# Tuning a nanobody against a Roseiflexus anti-sigma factor

The target is a putative anti-sigma regulatory factor, a serine/threonine protein kinase from Roseiflexus. The sequence used here may be just one domain of it.

Target sequence: MHTFMPDTQHIHVASGYDVVLVRQHVRQMARESGFTLPLQARMTAVVSEIARMALDHHWNADFTFRRITHRGYNEIEVLCRSDCMRRDQESVAGLLHDVQALIGDGTLVVNQHIGQLTIRFHA

Starting nanobody: QVQLQESGGGLVQAGGSLRLSCAASGNDYIIYRMGWYRQAPGKEREFVASIFLGGRTYYADSVKGRFTISRDNAKNTVYLQMNSLKPEDTAVYYCAVLAIRLTGPPLVLDYWGQGTQVTVSS

Structure prediction before any mutation:
């Protein structure tokens, strides 16, 4: 029996309040998707730091959160899109390095494209 | 709990220099990111500079080349060397840190200092 339950949420980050919303949302999604407590903390920290970078450097970024349910497991995908990110490529490269150090071992897949950053967490 | 103690603010003439310090203390936390934000009267708080545990730094465009952030990981202390100060740099400067506890229940918190006044006169 296949179950498809897309759960897509969109948050625009323009203030410190929005960073808190992003943090709360990813934590809640991770809890509901069966991630372990340590991984919930690390995922929350990774996404929080990306949102903070977006706010601090005025990316006017849009975050999209997707729960992708497969038979027997869940993925959480976070997409960060910003036209302003393209002009700040050194900061993006540094951020990717820093967030990988936060998460440690690999349930994190990071993809970078022009103007967007995609992060996937596997339960 | 993480406690922050800021120092080094004051009054300085344009073109002068100041050095801010912020010491973070607390048990069972890794102080991963440390940084400085500022808020001038009637304006929103804005990012100034940050430094990660591994030493990578980030700066707002308005201070790049004039301000230098550094940290002493042994003391969990972050410094902001502010050179070539301008009246536009006048603000309350806040220390902020990201603290992470990986043992027990997950805890990711931003902690903020009380702020220190920097006033740059013409």
């Amino acid at each position: 029996m296949h179950t498809f339950m897309p759960d897509t949420q969109h948050i625009h980050v323009a203030s410190g309040y929005d960073v808190v919303l992003v943090r709360q949302h990813v934590r809640q999604m991770a809890r509901e998707s069966g991630f372990t407590l340590p991984l919930q903390a690390r995922m929350t920290a990774v996404v929080s730091e990306i949102a903070r970078m977006a706010l601090d450097h005025h990316w006017n970024a849009d975050f999209t959160f997707r729960r992708i349910t497969h038979r027997g497991y869940n993925e959480i995908e976070v997409l960060c899109r910003s036209d302003c990110m393209r002009r700040d490529q050194e900061s993006v490269a540094g951020l990717l390095h820093d967030v990988q150090a936060l998460i440690g071992d690999g349930t994190l897949v990071v993809n970078q494209h022009i103007g967007q950053l995609t992060i996937r967490f596997h339960a | 709990q993480v406690q922050l103690q800021e120092s080094g603010g004051g009054l300085v003439q344009a073109g002068g220099s100041l050095r801010l310090s912020c010491a973070a203390s607390g048990n069972d936390y890794i102080i991963y990111r440390m940084g400085w934000y500022r808020q001038a009267p009637g304006k929103e708080r804005e990012f100034v500079a940050s430094i990660f545990l591994g030493g990578r730094t980030y700066y707002a465009d308005s201070v790049k080349g004039r301000f230098t952030i550094s940290r002493d990981n042994a003391k969990n202390t972050v410094y902001l060397q502010m050179n070539s100060l301008k009246p536009e740099d006048t603000a309350v400067y806040y220390c902020a840190v990201l603290a992470i506890r990986l043992t027990g229940p997950p805890l990711v918190l931003d902690y903020w200092g009380q702020g220190t006044q920097v006033t740059v006169s013409s």

The site is helical. On it the target presents basic residues (Arg23, Arg27, Arg42, Arg52), acidic ones (Glu49, Asp56, Asp98) and a largely nonpolar patch (Leu37, Pro38, Ala41, Ala45). Numbering runs sequentially along each chain and follows no antibody scheme.

None of these nanobodies has been made or assayed, so structures and outcomes alike are predictions. Each step alters the best design so far, called the reference, and is compared with it.

1. What does Leu102Ser/Pro106Thr do in CDR3? Binder Leu102 grazes target Arg42, while binder Pro106 rests against target Leu37 and Ala41. The pair is predicted to be very harmful, and the starting design remains the reference. No reliable binding pose emerges. Polar side chains may suit this nonpolar patch poorly, though neither substitution can be blamed alone.

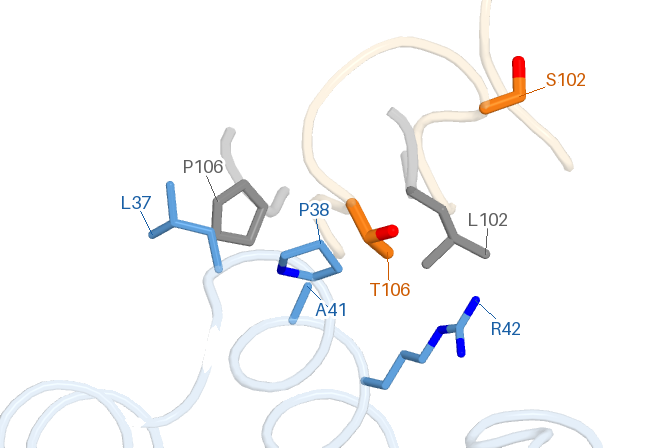
Leu102Ser/Pro106Thr laid onto the reference pose, with old side chains gray, new ones orange, and target Leu37, Pro38, Ala41 and Arg42 blue. Dashes in these pictures mark polar contacts in a single prediction; only those that persist from model to model count as bonds in the text.

2. How does Arg56Val fare in CDR2? The arginine lies against target Gly94 and Asp98. Replacing it is computed to be strongly unfavorable, and the nanobody can no longer be placed with confidence. Valine probably lacks the reach and positive charge that suit a spot beside an aspartate.

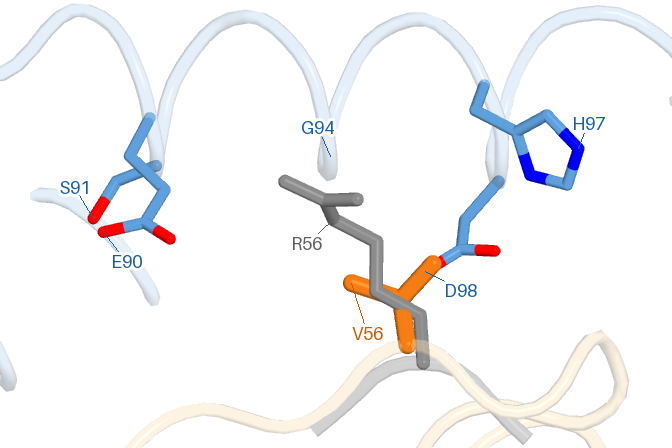
Arg56Val with target Glu90, Ser91, Gly94, His97 and Asp98.

3. What happens with Asp110Ser? This CDR3 aspartate forms salt bridges with target Arg23 and Arg52. The substitution is predicted to be very harmful and leaves the pose uncertain. A neutral serine cannot balance the arginines' charge, which suggests that an electrostatic anchor is lost.

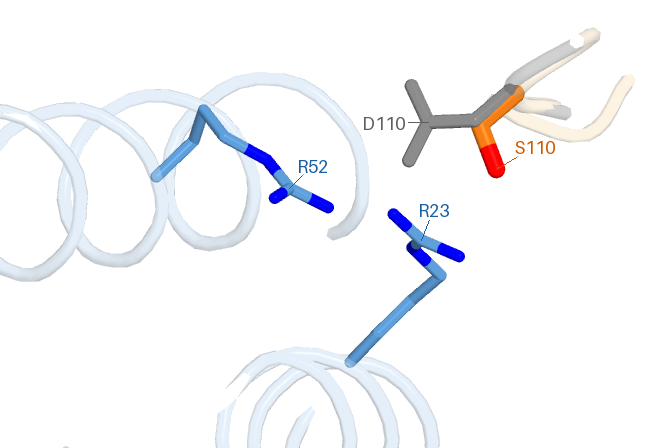
Asp110Ser laid onto the reference pose, with target Arg23 and Arg52.

4. What comes of exchanging one base for another with Arg33Lys? In CDR1, the arginine lies against target Glu49 and forms a salt bridge with it, but also sits near the positive target Arg52. Lysine is computed to be strongly unfavorable, with no dependable pose. Since the charge is unchanged, the reach or hydrogen bonding of arginine's flat guanidinium group probably matters.

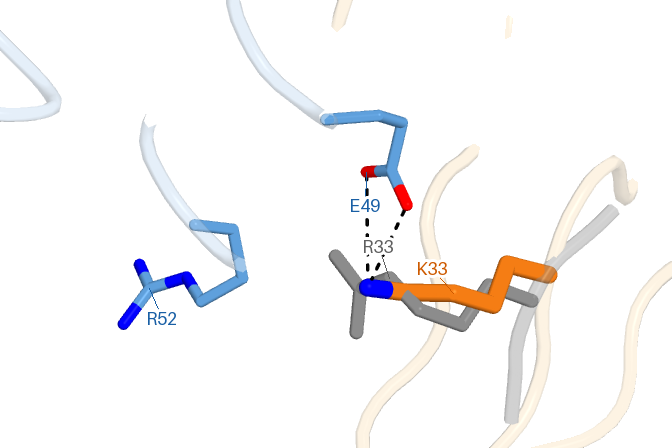
Arg33Lys with target Glu49 and Arg52.

5. What does Pro105Asp do? This CDR3 proline has no consistent contact with the target. The substitution is predicted to be helpful, and the variant becomes the reference. Binder Asp105 forms a salt bridge with target Arg27, while binder Ile100 loses contact with target Leu102. The added charge pair is the likely source of the gain.

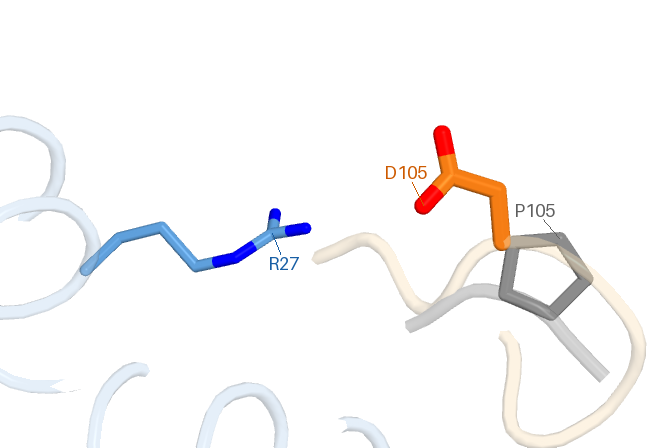
Pro105Asp with target Arg27.

6. How does Asp105Pro/Leu107Arg compare? Binder Asp105 pairs with target Arg27, which binder Leu107 only brushes. The combination is computed to be unfavorable and is dropped. The salt bridge disappears, and the new arginine just grazes target Ala41. Also gone are a backbone hydrogen bond from binder Pro106 to target Arg27 and the contact of binder Ile100 with target Ala45. Losing the charge pair plausibly hurts, though the added arginine may share the blame.

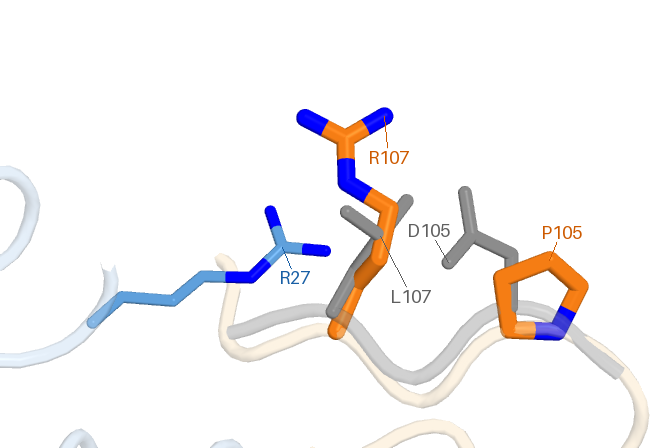
Asp105Pro/Leu107Arg with target Arg27.

7. What about Pro106Leu? The proline sits against target Leu37 and Ala41, with a backbone hydrogen bond to target Arg27. Leucine is predicted to be harmful, so proline stays. The variant keeps the hydrogen bond and the Leu37 contact but trades target Ala41 for Pro38. Binder Asp105 gains a backbone hydrogen bond to target Arg27, while binder Ile100 leaves target Ala45. A larger, less rigid residue may seat the loop differently.

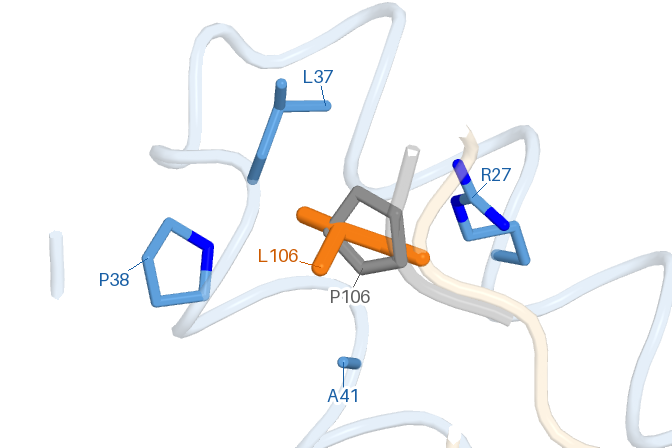
Pro106Leu with target Arg27, Leu37, Pro38 and Ala41.

8. What difference does one more carbon make in Val108Ile? This CDR3 valine nestles among target Arg23, Ala41, Thr44 and Ala45. The change is computed to be strongly unfavorable and is not kept. Isoleucine retains only the alanine contacts, and binder Ile100 again loses target Ala45. The space seems to fit valine too closely to take more bulk.

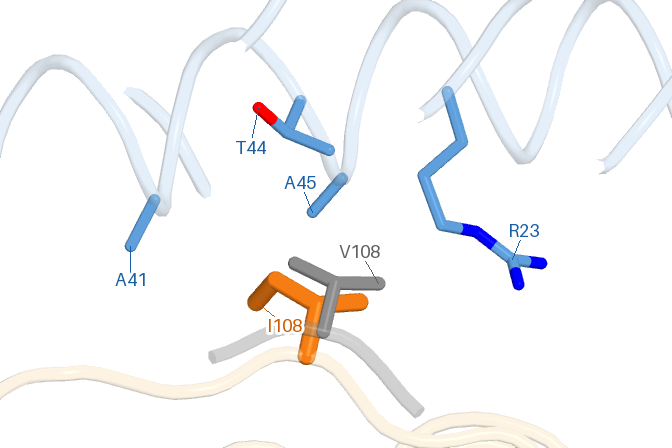
Val108Ile with target Arg23, Ala41, Thr44 and Ala45.

9. What follows from Arg33Asn/Pro106Val? Binder Arg33 pairs with target Glu49, and binder Pro106 meets target Arg27, Leu37 and Ala41. Together the substitutions are predicted to be very harmful, and the reference stands. No trustworthy pose is found. Asparagine cannot form the salt bridge and valine lacks proline's ring, so either could contribute.

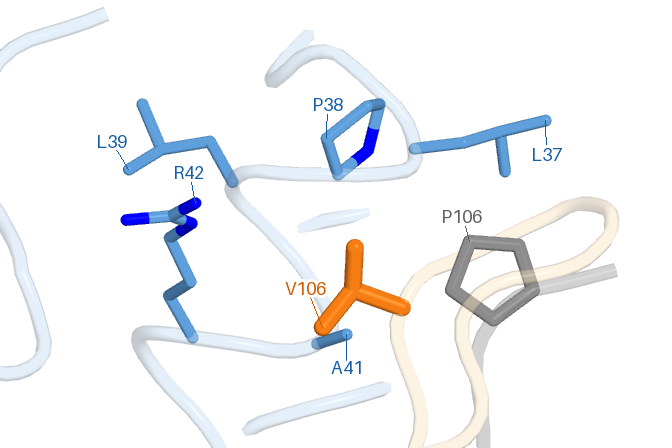
Pro106Val laid onto the reference pose, with target Leu37, Pro38, Leu39, Ala41 and Arg42.

10. How does Phe52Thr/Leu107Ile play out? The CDR2 phenylalanine leans on target Glu49 and Asp98, and the CDR3 leucine lightly touches target Arg27. This pair is computed to be favorable and is carried forward. The threonine only skims target Asp98, and the isoleucine has no lasting contact. Binder Arg33 now lies against target Arg52, while binder Tyr32 loses its hydrogen bond to the backbone of target Asp98. The contacts do not explain the gain, although removing a greasy ring from between two acids might help.

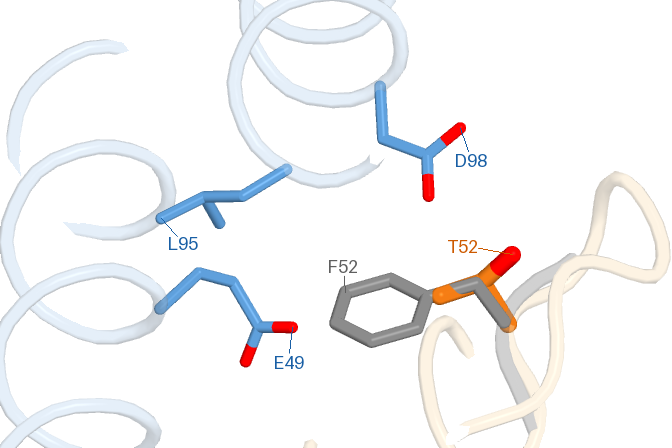
Phe52Thr with target Glu49, Leu95 and Asp98.

11. What does an aromatic ring do in Ile100Tyr? This CDR3 isoleucine rests on target Ala45. Tyrosine is predicted to be very harmful and is discarded. It keeps that contact and reaches target Leu102, but binder Leu102 loses target Arg42 and binder Val108 loses target Ala41. The ring may make room for itself at the expense of the rest of the loop.

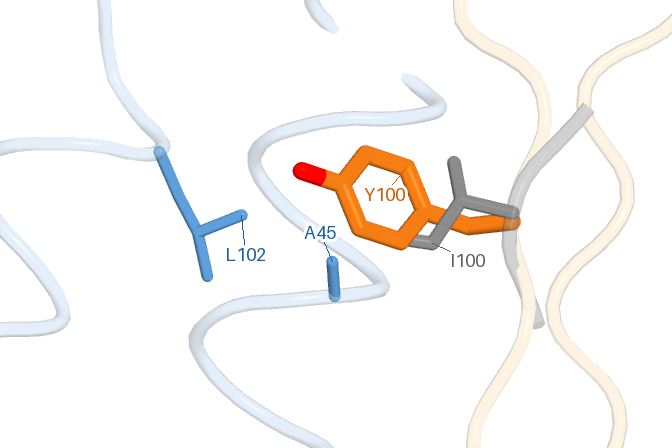
Ile100Tyr with target Ala45 and Leu102.

12. What is the effect of Tyr58Thr? The CDR2 tyrosine lies against target Met53 and Ser91, with hydrogen bonds to target Asp98 and the backbone of target Leu95. The substitution is computed to be strongly unfavorable, leaving the reference unchanged. Threonine makes only a glancing contact with target His57, and binder Arg33 no longer rests on target Arg52. It is probably too short to replace any of tyrosine's hydrogen bonds.

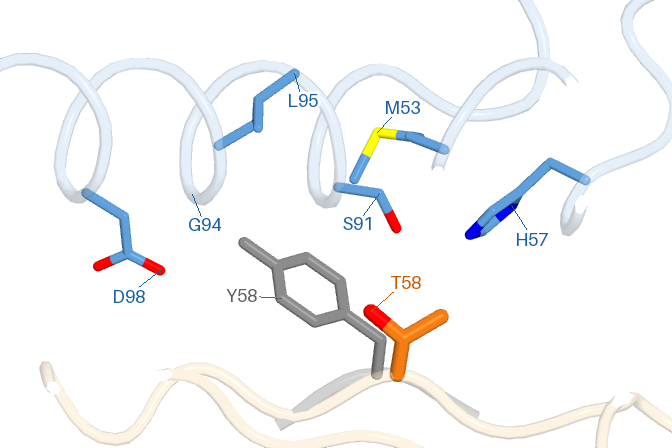
Tyr58Thr with target Met53, His57, Ser91, Gly94, Leu95 and Asp98.

13. What happens with Tyr58Glu/Leu109Glu? Binder Tyr58 still meets target Met53, Ser91, Leu95 and Asp98, while Leu109 in CDR3 brushes target Arg23. The combination is predicted to be helpful and becomes the reference. Binder Glu58 touches target Ser91 and hydrogen bonds to it, binder Glu109 forms a salt bridge with target Arg23, and binder Arg56 gains contact with target Leu95. Glutamate may reach a partner that threonine cannot, or the new salt bridge may outweigh a loss at position 58.

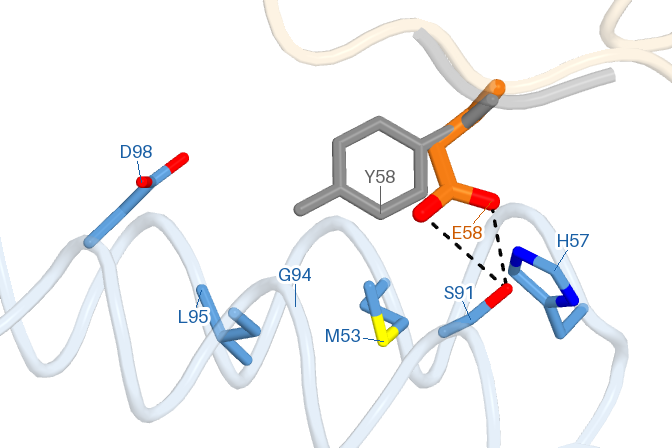
Tyr58Glu with target Met53, His57, Ser91, Gly94, Leu95 and Asp98.

14. How does a longer acid fare in Asp110Glu? The aspartate still bridges target Arg23 and Arg52. Glutamate is computed to be strongly unfavorable and gives no convincing pose, so aspartate stays. Together with the serine result, this suggests that the position needs both a negative charge and a particular length.

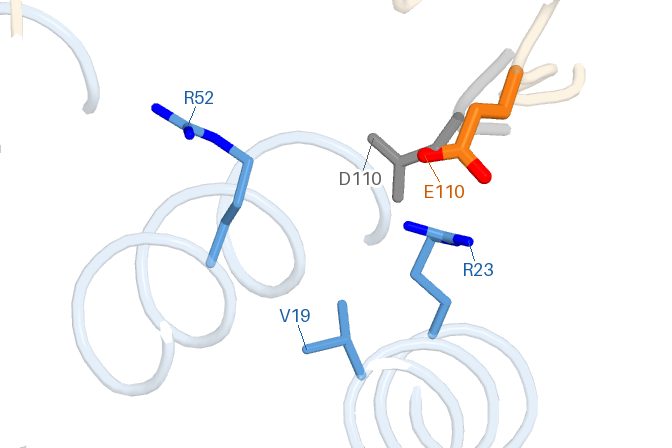
Asp110Glu with target Val19, Arg23 and Arg52.

15. What does Arg33His/Gly104Thr do? Binder Arg33 pairs with target Glu49 and lies against target Arg52, while Gly104 in CDR3 grazes target Leu37. The pair is predicted to be very harmful and is set aside. Histidine still touches Glu49, with a hydrogen bond in place of the salt bridge, and threonine finds no stable partner. The lost salt bridge is a plausible cause, but replacing glycine may also strain the loop.

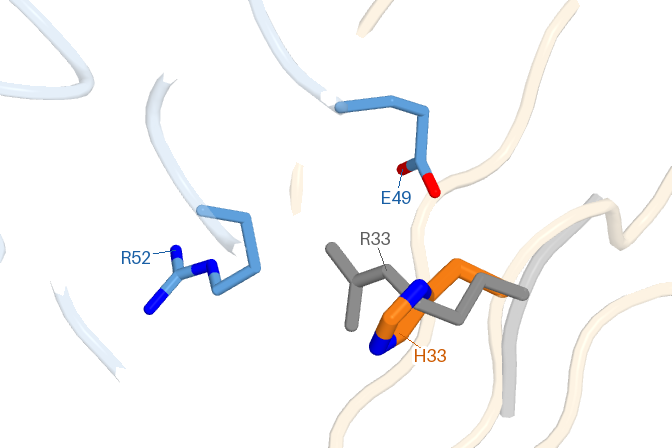
Arg33His with target Glu49 and Arg52.

The best design is the one from step 13, which carries Phe52Thr/Tyr58Glu/Pro105Asp/Leu107Ile/Leu109Glu. It is computed to be far more favorable than the starting nanobody, and its interface is predicted with confidence.

Final nanobody: QVQLQESGGGLVQAGGSLRLSCAASGNDYIIYRMGWYRQAPGKEREFVASITLGGRTEYADSVKGRFTISRDNAKNTVYLQMNSLKPEDTAVYYCAVLAIRLTGDPIVEDYWGQGTQVTVSS

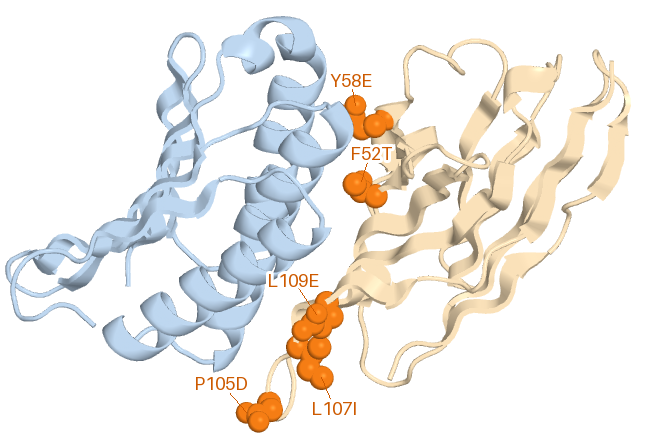
The final complex, with the target pale blue, the binder pale orange and the side chains that differ from the start as orange spheres.

Against this target, the predictions favor acidic CDR3 residues facing its arginines: binder Asp110 for target Arg23 and Arg52, and binder Glu109 for target Arg23. Binder Asp105 is also favored, although its salt bridge to target Arg27 is not among the final design's steady contacts. At the target's acids they favor arginine, with binder Arg33 at target Glu49 and binder Arg56 at target Asp98.

On the nonpolar patch, the preference is for the modestly sized hydrophobic binder residues Ile100, Pro106 and Val108. Binder position 58 seems to want a side chain long enough to hydrogen bond to the target. Framework Tyr37 and Phe47 contact target Asp56 in both the starting and final designs, but no step tests them.

The predictions argue against adding bulk at binder positions 100, 106 and 108, or putting short branched residues at 56 and 58. They also warn against trusting conservative swaps, since Arg33Lys, Val108Ile and Asp110Glu are each predicted to be very harmful.